Designing a minibinder against a Thermoprotei nucleotide hydrolase

The target is oxidized purine nucleoside triphosphate hydrolase from Thermoprotei. The site spans a stretch of beta sheet, rich in tyrosines and bordered by charged side chains, along with a neighbouring helix and loops.

Target sequence: MWTATLCYPMRGSEVLLIYKRRGFGAGKYNGVGGKIEPNEDMWTGVKREVKEEVGLELLQVTYKGVLEFYAEEDVPDIIVHVFTSTRFRGDPKPSEEAIPQWFKIDKLPFDLMWEDDKIWLPHVLAGKTIYGRFWFKKDYSKMLSYKLDVYQ

Starting binder, 69 residues: DDDEEFARFIEIIIEAAKSGNFSVDEGEEIVINFYDSSGDKITLRLYKERDEDGDVNVKIELTIEKRRR

In silico complex, binder last:
């Protein structure tokens, strides 16, 4: 089990996603983020990951909730803390790990994203807070079921 | 049910706030707020407070503001 952050930097009607070039989720678009390090709180972690992945300095973040991912076991395999940000410095820069791209919020590339994203991400981008639980096959090839709570 | 889900959600946030080195500077706070399914406003405040012995403690406060009628 590991804990991670995801951040969705937003400007106007656009959101920043990254195209993952390597590692878990390679070939998919995702929010900006990664594993929280030992002895690191999630607010420090989200800012560090965004700086490392795309070079943006987040000036503030808004907490948007929690995702739990179960890979055919009765305890979470991954816990993700979700954030948005509308105040940041710099321009996104590609890295060996990721290629950043702005998307219109109403034209997200869900076919090239994890299967769960279309269920919860629109609520987050609309400013809502979520708690989602997603049950996947052990290799994450297929989502089996989910439960989503949406708070205003 | 909604109460179990809400309790689990709050628990996860609290555990994340207790982990690692809490990075909020003394005198600053983090505020998480939203409305639950009943329309009540939920506010979670996280901050540091110095006690009489000079030790810094992390405080976590949950406030529920009932929906106005």
């Amino acid at each position: 089990m590991w804990t991670a952050t995801l951040c969705y930097p937003m400007r106007g009607s656009e959101v920043l996603l990254i195209y993952k070039r390597r590692g878990f989720g390679a070939g998919k678009y995702n929010g900006v983020g990664g594993k929280i390090e030992p002895n690191e709180d999630m607010w420090t972690g989200v800012k560090r990951e965004v700086k490392e992945e795309v070079g943006l300095e987040l000036l503030q973040v808004t907490y948007k909730g929690v995702l739990e991912f179960y890979a055919e076991e009765d305890v979470p395999d991954i816990i993700v803390h979700v954030f948005t940000s509308t105040r940041f410095r710099g321009d996104p820069k590609p890295s060996e790990e990721a290629i950043p791209q702005w998307f219109k919020i109403d034209k997200l590339p869900f076919d090239l994203m994890w299967e769960d994203d279309k269920i919860w991400l629109p609520h987050v981008l609309a400013g809502k807070t979520i708690y989602g639980r997603f049950w996947f096959k052990k290799d994450y090839s297929k989502m089996l079921s989910y439960k989503l709570d949406v708070y205003q | 049910d909604d109460d179990e889900e809400f309790a689990r959600f709050i628990e996860i946030i609290i555990e994340a706030a207790k982990s690692g080195n809490f990075s909020v500077d003394e005198g600053e706070e983090i505020v998480i707020n939203f409305y639950d399914s009943s329309g009540d406003k939920i506010t979670l405040r996280l901050y540091k407070e110095r006690d009489e012995d000079g030790d810094v403690n992390v405080k976590i406060e949950l406030t529920i503001e009932k929906r106005r009628r």

All structures and binding effects here are inferred by computation, and none is measured. Each variant is made from the best design so far, which I call the template, and mutations carry forward only when they improve on it. Mutated positions always belong to the binder.

Adding F9->Y to the binder should make binding weaker. F9, on the first helix, rests against target G65, V66, T129, Y131 and Y151. The tyrosine variant cannot be placed reliably, but a reasonable inference is that this largely nonpolar patch has no room or partner for a hydroxyl.

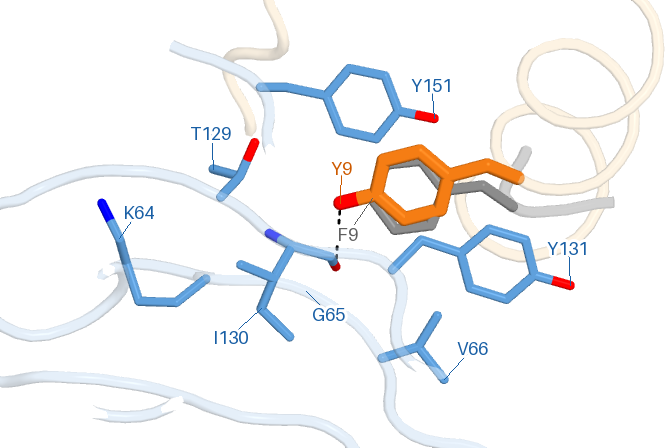
F9->Y beside target V66, Y131 and Y151, with the old side chain gray, the new one orange and target residues blue. In every panel, a dashed line is a polar contact in that particular model; the text goes by what most predictions agree on, which may be fewer bonds.

Against the template, Y35->I is predicted to give a better binder. Y35, on the first strand, lies against target Q152 and shares a backbone hydrogen bond with it, whereas isoleucine makes no lasting contact. The pose shifts, and binder N21 and E26 pick up target D41 and R87, respectively, so the benefit may come from repositioning. This variant becomes the template.

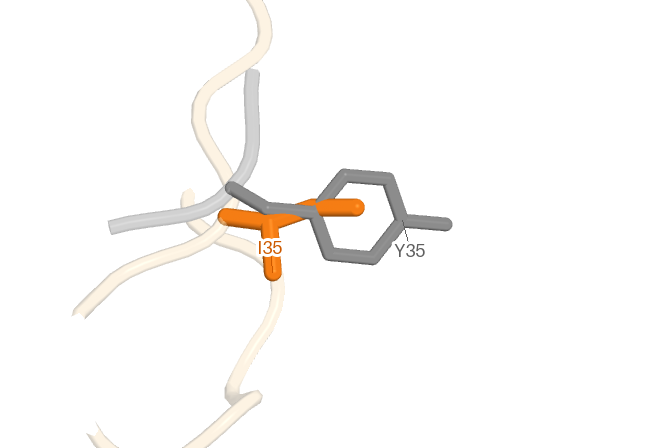
Y35->I, with the old binder laid onto the new pose and no target residue near enough to draw.

If R8->Y and N33->S are introduced, the predicted verdict is a large impairment. R8, on the helix, forms a salt bridge with target E68 and hydrogen bonds with Y70 and Y131, while strand residue N33 only grazes target Y151 and Q152. No dependable pose emerges, and neither mutation can be blamed alone.

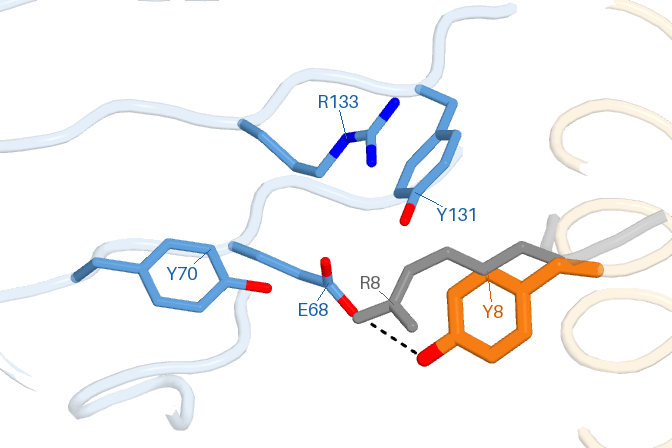
R8->Y with target E68, Y70, Y131 and R133.

Adding I12->W and E26->R should make binding much weaker. Helix residue I12 sits on target V66 and Y131. Tryptophan keeps V66 but leaves Y131, reaching I79 and H81 and hydrogen bonding to E68. In the binder's loop, position 26 trades a salt bridge with target R87 for a positive charge near target K47. Either the bulk or the repulsion could be responsible.

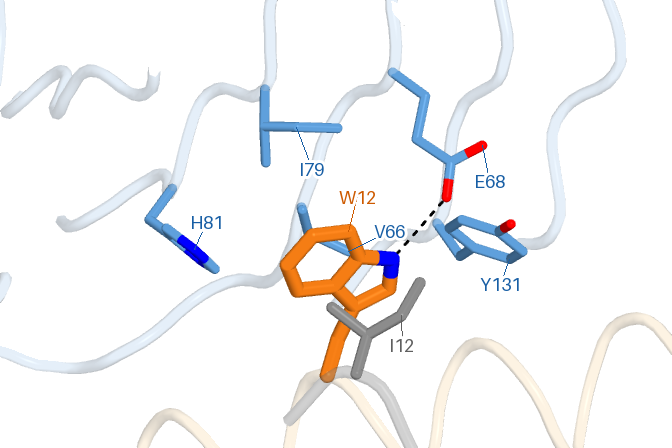
I12->W with target V66, E68, I79, H81 and Y131.

Compared with the template, S19->Y with E28->L is predicted to give a poorer binder. Helix position 19 has little contact either way. Loop residue E28 pairs with target K47, touches Q60 and hydrogen bonds to the V61 backbone, and leucine exchanges all this for contact with target W43. That nonpolar contact probably fails to repay the lost polar ones.

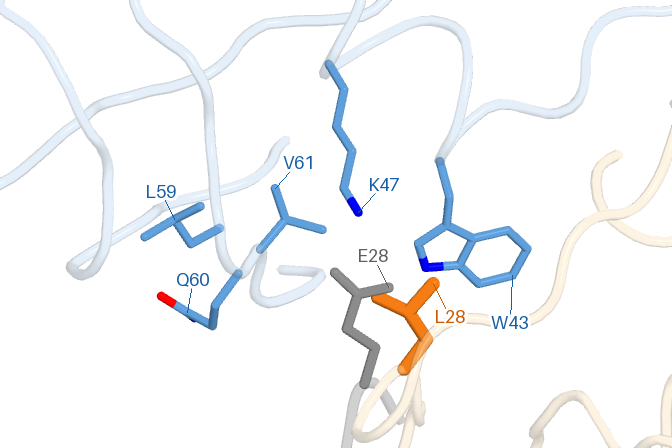
E28->L with target W43, K47, Q60 and V61.

If R8->K and F9->I go in together, expect binding to be badly impaired. Lysine keeps the charge that suits target E68 but lacks arginine's broad hydrogen bonding group, and isoleucine offers less surface than phenylalanine to the patch around target V66. These are chemical guesses, since the variant has no trustworthy pose.

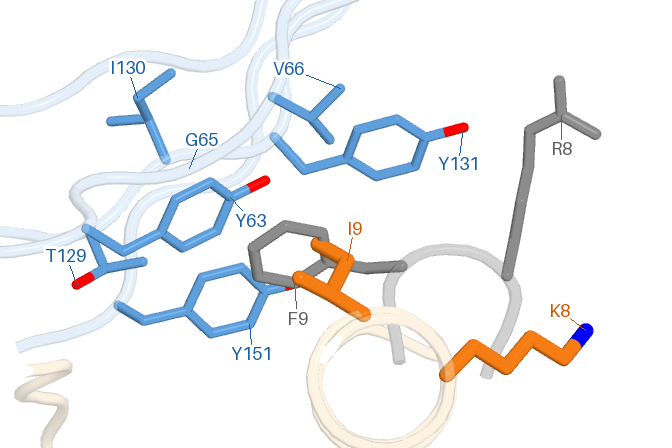
F9->I and R8->K with target G65, V66, T129, Y131 and Y151.

Adding A17->L should leave binding about the same. The larger helix side chain turns a glancing contact with target W43 into real packing, but binder F22 comes off that same ring. One contact seems to replace another, and the template keeps alanine.

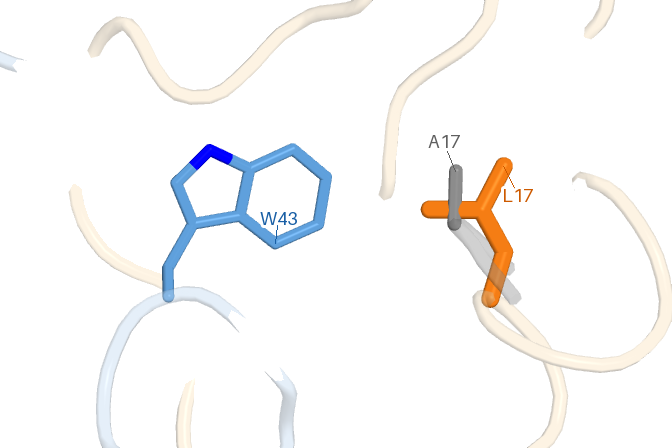
A17->L beside target W43.

Against the template, N33->E with F34->M is predicted to give a far poorer binder. Strand position 33 still only brushes target Y151 and Q152, and methionine meets Y151 as phenylalanine does. Elsewhere, links to target D41 and R87 disappear while one to K147 forms. The contacts do not explain so large a drop.

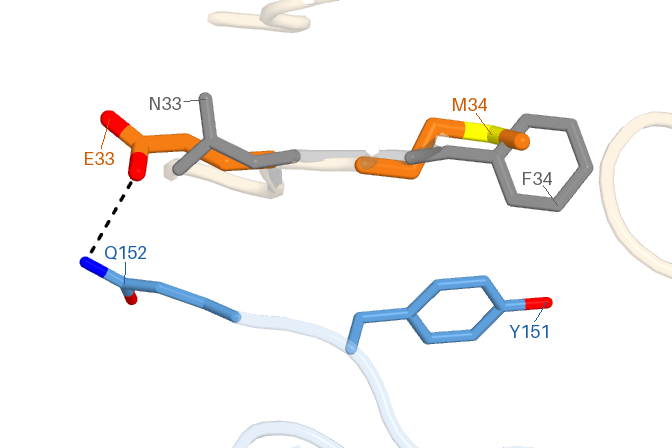
N33->E and F34->M with target Y151 and Q152.

If E5->R and A17->D are introduced, the computed verdict is a large impairment. Helix residue E5 pairs with target R133. Arginine pairs with target D149 instead, but brings positive charge beside R133 and K147. Aspartate at 17 hydrogen bonds to target W43, yet puts a charge next to a mostly nonpolar ring. Both placements could be costly.

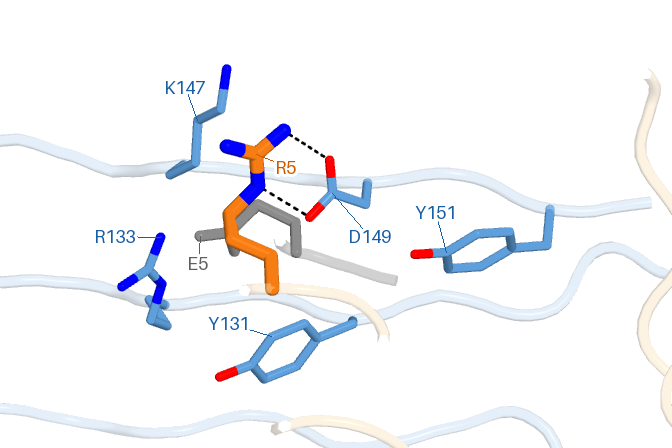
E5->R with target R133, K147 and D149.

Adding D2->Y and F22->W should weaken binding. Tyrosine removes a negative charge near target D149 but finds no stable contact. In the loop, tryptophan keeps target W43 and adds D41, while binder E26 and E28 lose their links to target R87, Q60 and V61. The bigger ring may be unsettling the loop.

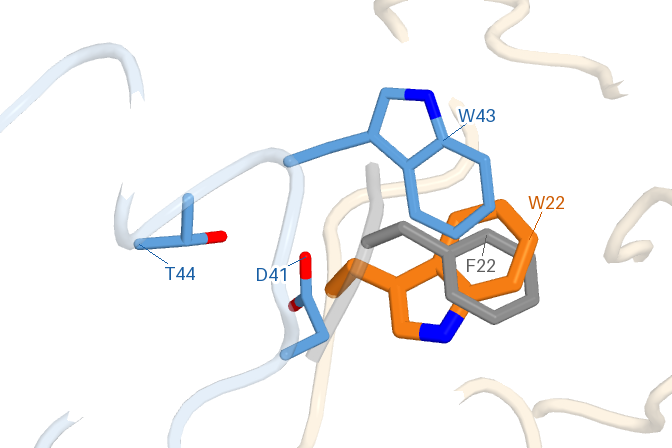
F22->W with target D41, W43 and T44, the old binder laid onto the new pose.

Relative to the template, E5->A with F22->M is predicted to give a better binder. Alanine gives up the salt bridge to target R133, escapes the like charge of D149 and settles against Y131. Methionine leaves target W43 and only skims D41, while binder I12 and A16 gain target E68 and H81, respectively. A small neutral residue at 5 plausibly suits its mixed-charge surroundings, though the credit cannot be divided. Both mutations enter the template.

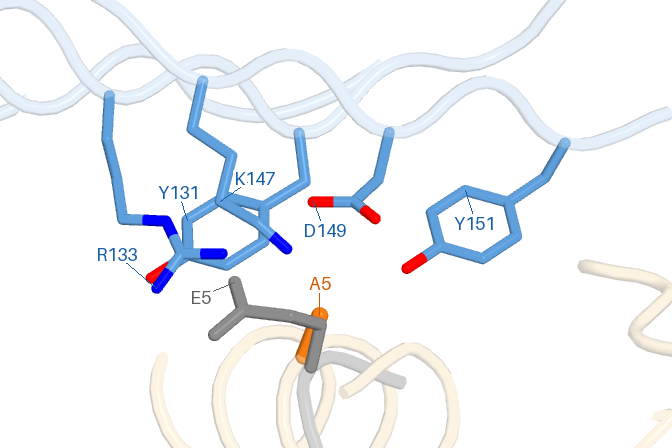
E5->A with target Y131, R133, K147 and D149.

If F34->L is introduced, the prediction is impaired binding. Both side chains touch target Y151, but binder D25 and E28 lose their salt bridges to target K47. An aromatic ring may seat the strand better against the tyrosine, which would also fit the earlier variant carrying methionine here.

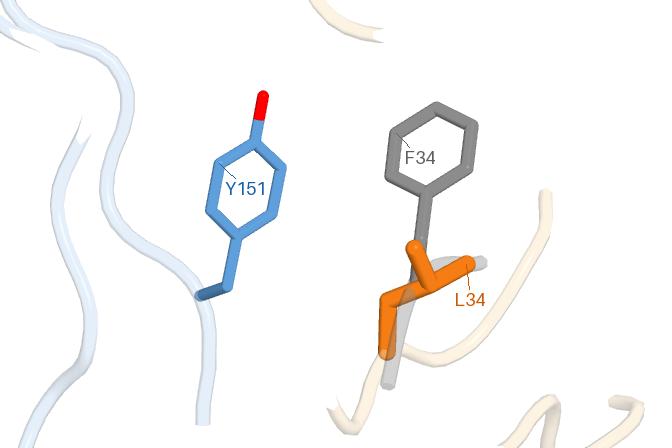
F34->L beside target Y151.

Adding D25->E should make little difference to binding. The loop aspartate forms a salt bridge with target K47, whereas the longer glutamate hardly engages it. That bridge apparently contributes little, and the template keeps D25.

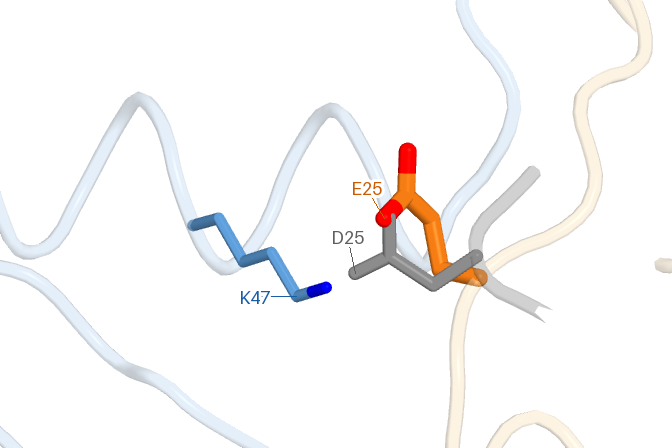
D25->E beside target K47.

Against the template, F9->I with K48->W is predicted to give a poorer binder. Isoleucine retains target V66, Y131 and Y151 but misses G65 and T129. On the second strand, tryptophan keeps the lysine's contact with target W43 but forfeits its salt bridge to D41. Either loss could matter, although every variant replacing F9 has fared worse.

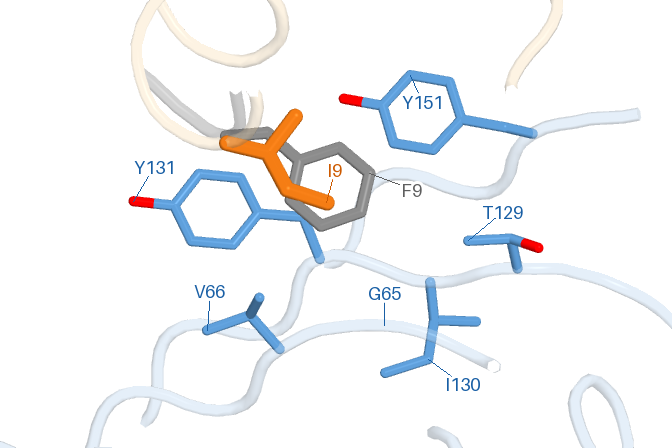
F9->I with target G65, V66, T129, Y131 and Y151.

If R8->I is introduced, expect essentially no change in binding. Isoleucine loses the salt bridge to target E68 but still leans on Y131, and binder F9 and I32 gain target I130 and T129, respectively. The charge therefore looks dispensable here, which cautions against blaming the earlier R8->Y result on a lost salt bridge. The template keeps R8.

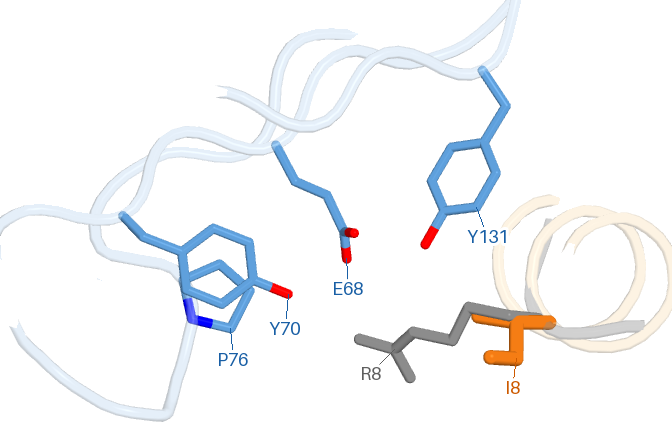
R8->I with target E68, Y70 and Y131.

Adding N21->L and S23->A should make binding tighter. Loop position 21 moves its backbone hydrogen bond from target N39 to M42, and the leucine also nestles against that methionine. Alanine rests on target D41, which serine only grazes. Binder M22 now reaches target M42 and W43, while binder I13 and A16 lose their contacts. The more hydrophobic loop seems to take over this end of the site, and both mutations are kept.

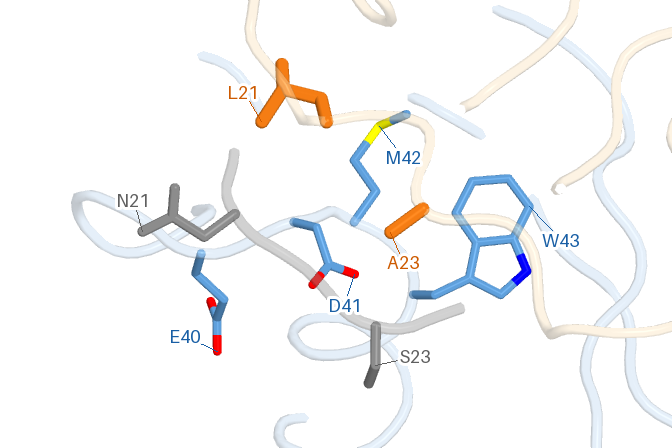
N21->L and S23->A with target E40, D41, M42 and W43, the old binder laid onto the new pose.

This last variant is the best overall. It carries E5->A, N21->L, F22->M, S23->A and Y35->I, and is predicted to bind far better than the starting design, with a confidently modelled interface.

Final sequence: DDDEAFARFIEIIIEAAKSGLMAVDEGEEIVINFIDSSGDKITLRLYKERDEDGDVNVKIELTIEKRRR

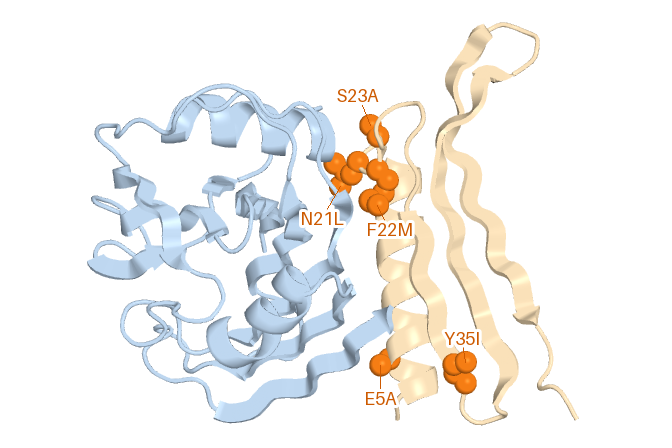
The final complex, with the target pale blue, the binder pale orange and side chains that differ from the start as orange spheres.

For this target, the predictions favor a mostly nonpolar binder face. On the helix, that means phenylalanine at 9 and isoleucine at 12 over target V66 and Y131, with F6 against target Y151. Alanine suits position 5, and position 8 accepts arginine or isoleucine. On the strand, they favor phenylalanine at 34 against target Y151, and isoleucine over tyrosine at 35, even without direct contact. Binder I30 and I32 add packing but are untested. In the loop, they favor L21, M22 and A23 together against target D41, M42 and W43.

The clearest things to avoid are tyrosine at 9 and leucine at 34, each predicted to weaken binding on its own. Paired mutations also argue, less directly, against isoleucine at 9, methionine at 34, tryptophan at 12 or 22, arginine at 5 or 26 near the target's basic residues, and aspartate at 17.